The binder covers a patch of FMN reductase made up of a mostly polar loop bearing an exposed methionine, a helical face with a second methionine, and a neighboring helix end that presents an aspartate and a tyrosine. All structures and binding effects described here are model predictions, and experiments might show something different.

Target sequence: MIITILTGSYNLNGTSNTLVNEFIRGASENGHEIHRYDTAHLDIHACTGCNRCGMDGECIFDDDMNEILKSILKSDLIVFATPIYYFAMTAPLKACIDRFYSQTMRISSKGLKSVLITTCWNTDDSTVNPVIWHYEKMVDYMNYENMGRIIARGSGTVNMMPKHFLTDSYELAKKL

Starting minibinder, 74 residues: MEALNLAEFKKLSPEDQEKYVAEFMYMFTGPASGYPDPDDPALIEKAREFLESLDEASLERFLKFNKKTLELLQ

Predicted structure:
């Protein structure tokens, strides 16, 4: 498979990125082609709702989203990887997702497989449920096939993170 | 506009299929996309190019996406 991974954390050594490293290890062992995009450090302007793209065209912003859209349109699987900030994905990742609008008919028609990898400090469900519901809505709306989720509670730092989440991320990728 | 399933869409002529897609695009973008109305020949050409990029499975997924999008406007 060709896999596009979108990461939302500014912390390259943080827990969500550490789980992505394990996912990549598992996926690479299966011979999958990996394209990882660090949305937090890329130049991605937020969608302004201007509609100049016509839902199937070029955005007015000529930025790093162009390469991301090319990668998504050639991919079989998209991975969303983010810590939870204020019960949601990070702002950089959401800005990237909002830019799907310029190719939304093509992306939603591909039948992409999807994976969610998310991390949070808290161990209770109330912190993670909003991001899970948001992901599930996007899966349904965009005609994605959910292949799995890693919901790493109690994972505010790499030292805190239960080690089984690393194994879970690797094993999820090995099943692809 | 009314949501169509695959069977209903396939009953349309190729011209009406193109108009259906162009109308969907125009409903959300309006004249901001640079097309003065949903019958604009350049928009119809964009709709045709999109349809030509699809196989039957992706066409069915587009029609499901179209239906879900139209439901959000209700």
């Amino acid at each position: 498979m060709i896999i596009t991974i979108l990461t939302g954390s500014y912390n390259l050594n943080g827990t969500s990125n550490t789980l992505v490293n394990e996912f990549i290890r598992g996926a690479s062992e299966n011979g999958h082609e990996i394209h990882r995009y660090d949305t937090a450090h890329l130049d991605i302007h937020a969608c302004t709702g201007c509609n100049r793209c016509g839902m199937d065209g070029e955005c007015i912003f000529d930025d790093d989203m162009n390469e991301i859209l090319k990668s998504i349109l050639k991919s079989d699987l998209i991975v969303f990887a983010t810590p939870i900030y204020y019960f949601a994905m990070t702002a950089p990742l959401k800005a990237c997702i909002d830019r799907f609008y310029s190719q939304t008919m093509r992306i939603s028609s591909k039948g992409l497989k999807s994976v969610l990898i998310t991390t949070c400090w808290n161990t209770d469900d109330s912190t993670v449920n909003p991001v899970i519901w948001h992901y599930e809505k996007m899966v349904d709306y965009m005609n994605y096939e959910n292949m799995g989720r890693i919901i790493a509670r109690g994972s505010g730092t790499v030292n805190m993170m239960p080690k089984h989440f690393l194994t879970d991320s690797y094993e999820l990728a090995k099943k692809l | 506009m009314e949501a169509l399933n695959l069977a209903e869409f396939k009953k349309l002529s190729p011209e009406d299929q193109e108009k259906y897609v162009a109308e969907f695009m125009y409903m959300f973008t309006g004249p901001a996309s640079g097309y003065p109305d949903p019958d604009d020949p350049a928009l119809i050409e964009k709709a045709r190019e999109f349809l030509e990029s699809l196989d039957e499975a992706s066409l069915e997924r587009f029609l499901k996406f179209n239906k879900k999008t139209l439901e959000l406007l209700q």

Helices 2 and 3 of the binder meet the target's N51–D56 loop, M105 and R106, while helix 4 runs from target S109 to Y141. Each mutant is built on and compared with the baseline, the best design so far. All mutations are in the binder.

The first mutant combines S58T, K64R and K68G in helix 4, and its predicted affinity is far lower. Binder K68 lies against target D140 and Y141, forming a salt bridge with D140 and hydrogen bonds to its backbone and to N143. Glycine merely grazes Y141. R64 takes over the polar bonds, and T58 still meets target S109, so the likelier costs are lost side-chain packing and a glycine destabilizing the helix.

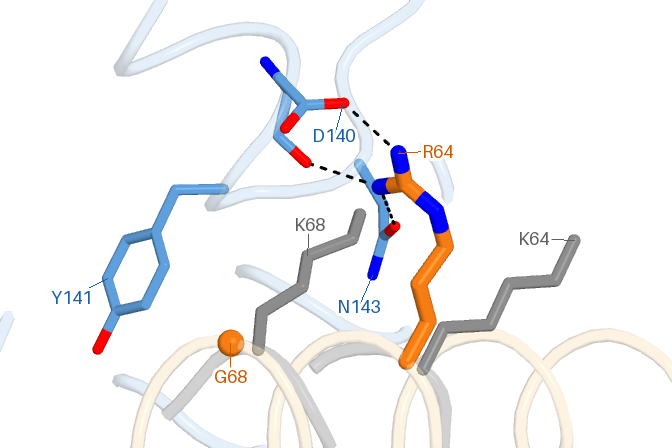
K68G and K64R beside target D140, Y141 and N143, with old side chains in gray, new ones in orange and target residues in blue. Dashes in these pictures mark polar contacts in a single prediction; the description keeps to bonds found in a majority of the models.

With S33T, S58N and F65Q, predicted affinity falls sharply. The model cannot place this binder reliably, so its new contacts are unknown. In the baseline, F65 rests against target T104, S108 and Y141, whereas binder S33 and S58 contribute little contact. Replacing that aromatic ring with a polar amide is the most plausible cause.

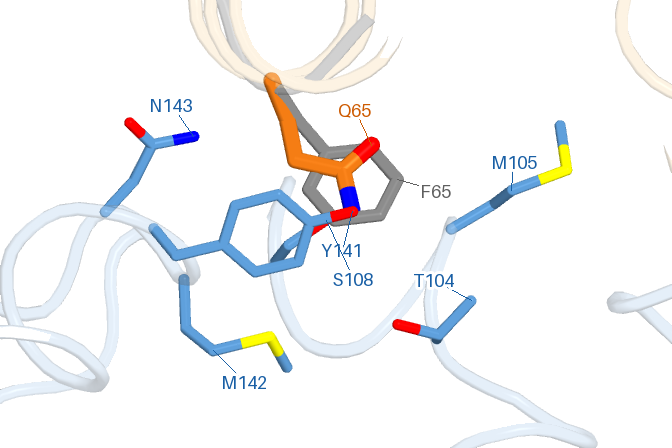
F65Q with target T104, M105, S108 and Y141–N143.

The mutant carrying F28S, F50L and R61Y is inferior by the score. S28 still touches target M55, but the backbone hydrogen bond to target N51 disappears. Y61 covers the same residues as the arginine without its hydrogen bonds to the backbone of target S109 and K110. L50 stays against target M105 and R106. Shrinking two phenylalanines may reduce buried surface, although no single mutation is isolated.

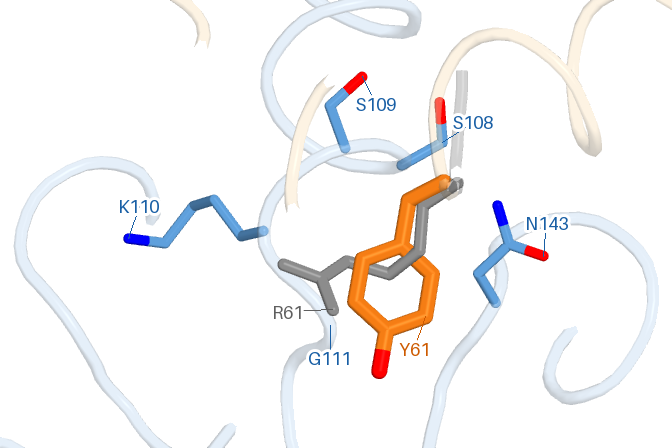
R61Y with target S108–G111 and N143.

P36S with R61N leaves predicted affinity essentially unchanged. Binder position 36 is in a loop with no lasting target contact. In helix 4, N61 gives up target K110 and G111 but keeps the hydrogen bonds to S109 and N143, suggesting that the arginine's length and charge are dispensable.

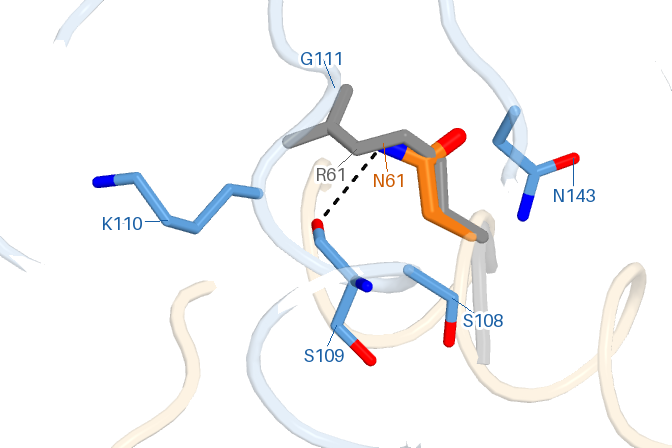
R61N with target S108–G111 and N143.

M25Q and S58E together also score level with the baseline. In helix 2, Q25 preserves the methionine's contact with target M105, reaches target M55 and hydrogen bonds to the backbone of target G54. E58 sits against target S109 as the serine does. The added bond brings no net gain, and the starting design remains the baseline.

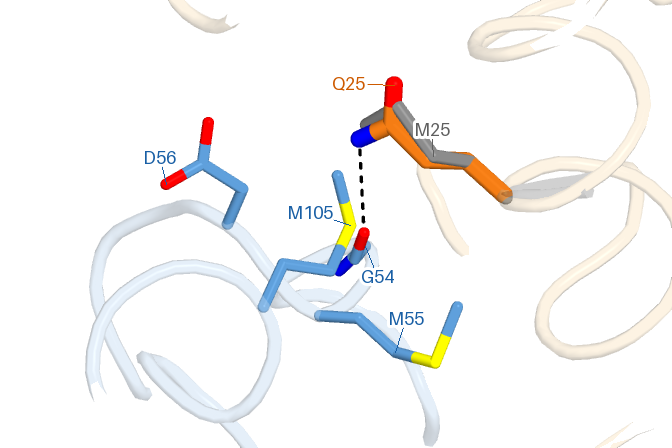
M25Q with target G54, M55, D56 and M105.

The combination of M1V, A32E and S33H is predicted to impair binding. Neither V1 nor E32 holds a target contact. H33, in the loop after helix 2, settles against target N51 and R52, while binder T29 loses target N51 and M55. Larger side chains here may push the end of helix 2 off the target loop.

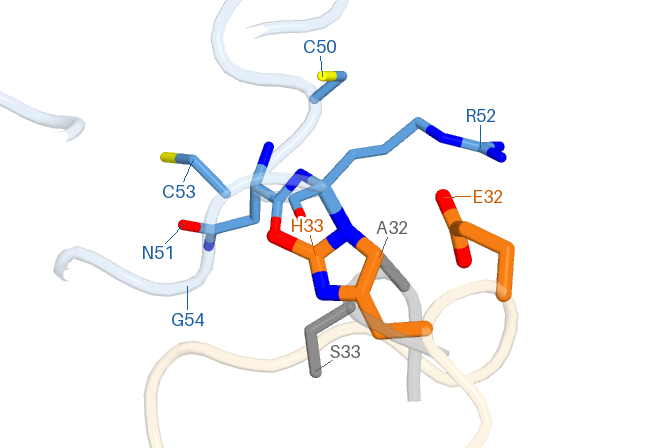
S33H and A32E beside the target's C50–G54 segment.

Predicted affinity is also lower for F24L, A32E and K64Q. F24 in helix 2 spans target M55 and M105, and the smaller leucine holds neither. E32 gains a backbone hydrogen bond to target R52 and Q64 stays peripheral, but binder K68 loses its salt bridge with target D140. The loss of packing against both methionines probably contributes.

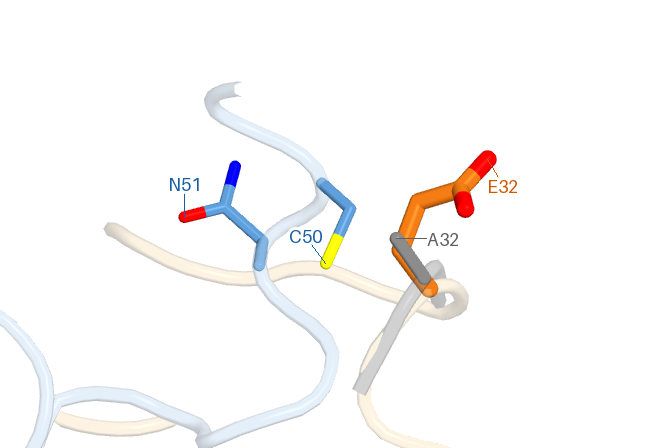
A32E with target C50 and N51.

A32D, R61S and K68H produce a large fall in predicted affinity. No reliable arrangement of the complex emerges. The mutations replace two long side chains that tie helix 4 to the target, one at S109 and K110 and the other at D140 and N143. Since asparagine is tolerated at 61, losing K68 is the stronger suspect, though serine may be too short and D32 may also matter.

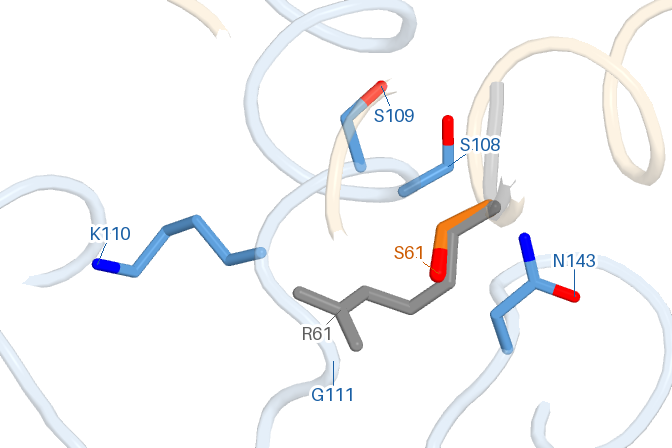
R61S with target S108–G111 and N143.

The mutant with A32W, L54Y and S58N is far inferior by the score. Y54, in the loop before helix 4, adds hydrogen bonds to target S109 and the M105 backbone, while N58 only brushes the surface. W32 lies against target N51, and binder F28 and T29 both lose their hold on that residue. The bulky indole may displace helix 2, outweighing the new bonds.

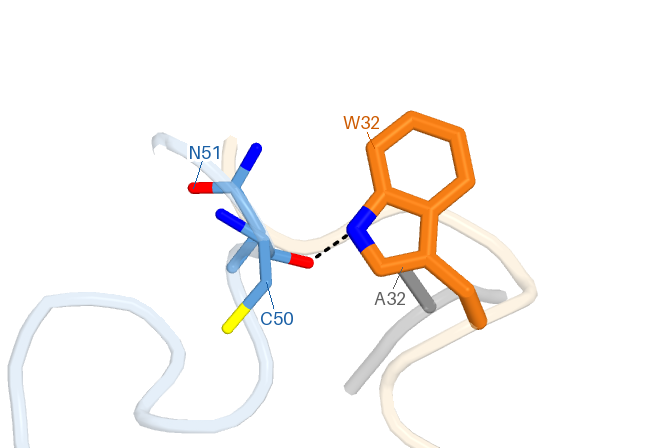
A32W with target C50 and N51.

For F24W, F50H and L54I, predicted affinity is much lower. W24 keeps target M55 but loses M105, H50 in helix 3 keeps target M105 but loses R106, and I54 makes no lasting contact. Each original phenylalanine spans two target side chains, and these other rings, one larger and one more polar, appear to fit less well.

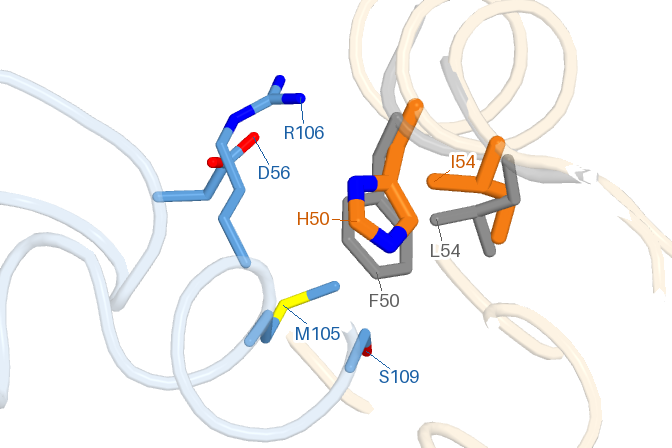
F50H and L54I with target D56, M105, R106 and S109.

F50S, F62Y and F65V are predicted to impair binding severely. The model finds no dependable placement for the binder. Baseline F50 and F62 both contact target M105, with F65 close by, so removing two rings and adding a hydroxyl to the third probably dismantles a hydrophobic cluster. The binder's own fold may suffer too.

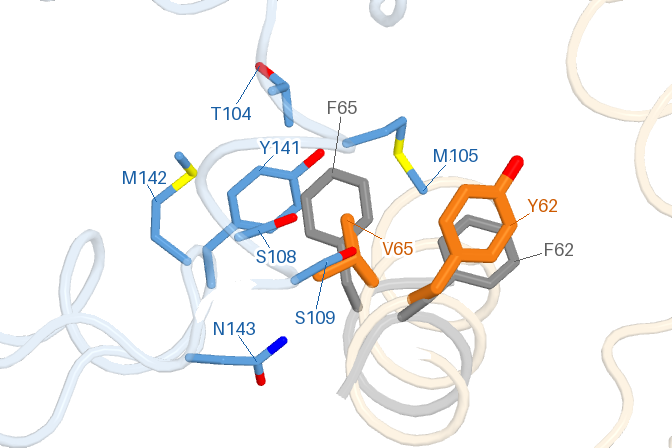
F65V and F62Y with target T104, M105, S108, S109 and Y141–N143.

Predicted affinity falls with F28Q, K64H and L72P. Q28 keeps target M55 without the backbone bond to target N51. H64 engages target D140 and N143, while binder K68 loses its hydrogen bonds to both. P72 gives up the leucine's contact with target Y141, and proline is likely to distort the end of helix 4.

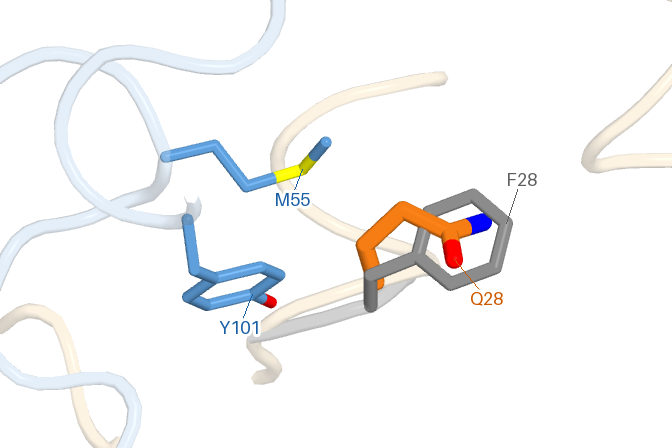
F28Q with target M55 and Y101.

With F28V, S58E and R61N, predicted affinity rises. V28 stays against target M55, E58 against S109, and N61 keeps the hydrogen bonds to target S109 and N143. Binder M25 gains target M55 and F65 gains target M105, while F24 loses M105. The backbone bond to target N51 and the salt bridge with target D140 both vanish, so neither seems essential.

Because S58E and R61N each appeared in a neutral mutant, a compact hydrophobic valine that lets the interface resettle is an attractive explanation, but the combination could equally be responsible. All three mutations enter the baseline.

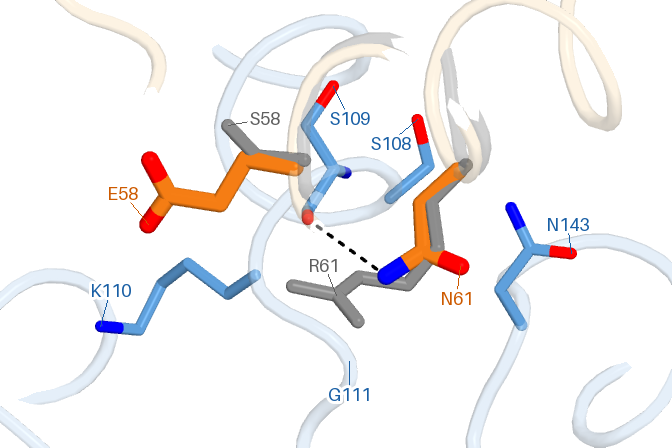
R61N and S58E with target S108–G111 and N143.

Against this new baseline, F50R, L54Y and K68R give lower predicted affinity. R68 restores the salt bridge with target D140, and Y54 again bonds to target M105 and S109. R50 forms a salt bridge with target D56, but leaves M105 and puts positive charge beside target R106, whose hydrogen bond to binder S53 is lost. Repulsion and weaker hydrophobic packing probably outweigh the polar gains.

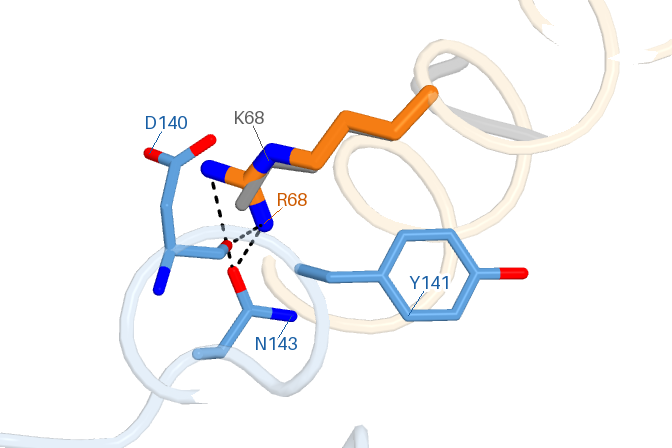
K68R with target D140, Y141 and N143.

M25Q with N66A is predicted to improve binding. Q25 again hydrogen bonds to the backbone of target G54 and touches M105, though it gives up target M55. Position 66 has no lasting target contact as either residue, but alanine may stabilize helix 4. Since M25Q was part of a neutral mutant earlier, the gain could come from A66, the changed background or both. Both mutations are kept.

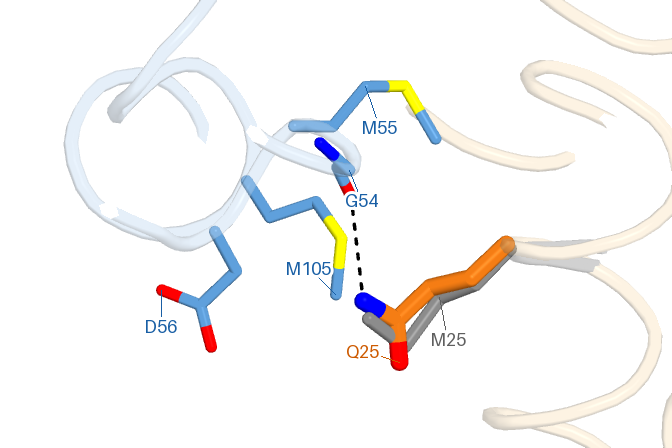
M25Q with target G54, M55, D56 and M105.

The best design overall carries M25Q, F28V, S58E, R61N and N66A. It is superior to the start by the score, and its interface is modelled with confidence.

Final sequence: MEALNLAEFKKLSPEDQEKYVAEFQYMVTGPASGYPDPDDPALIEKAREFLESLDEAELENFLKFAKKTLELLQ

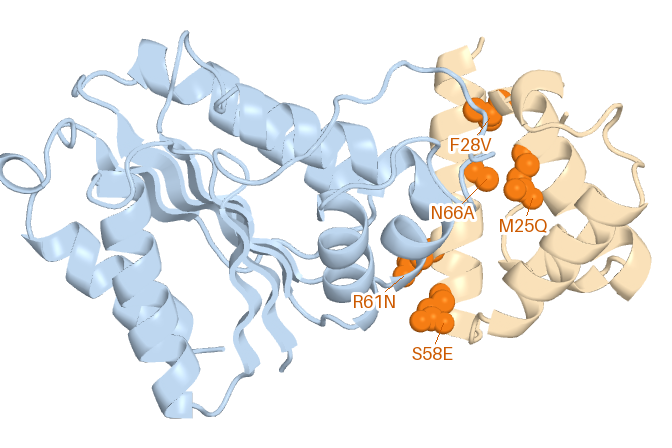
The final complex, with the target in pale blue, the binder in pale orange and side chains that differ from the start as orange spheres.

The predictions favor a hydrophobic center with polar bonds around its edge. Binder F50, F62 and F65 surround target M105, with F65 also reaching Y141, while binder F24 and the compact V28 cover target M55. At the edge, the favored binder residues are amides at 25 and 61, bonding to the backbone of target G54 and S109, a long basic side chain at 68 for target D140 and N143, and T69 and L72 against target Y141. Binder K46 and S53 retain hydrogen bonds to target D56 and R106.

Although the mutations were tested only in combination, the predictions disfavor small or polar replacements at binder positions 50 and 65, positive charge beside target R106, larger residues at binder position 32, and glycine or proline in helix 4. Added hydrogen bonds and salt bridges do not appear to compensate for lost hydrophobic packing.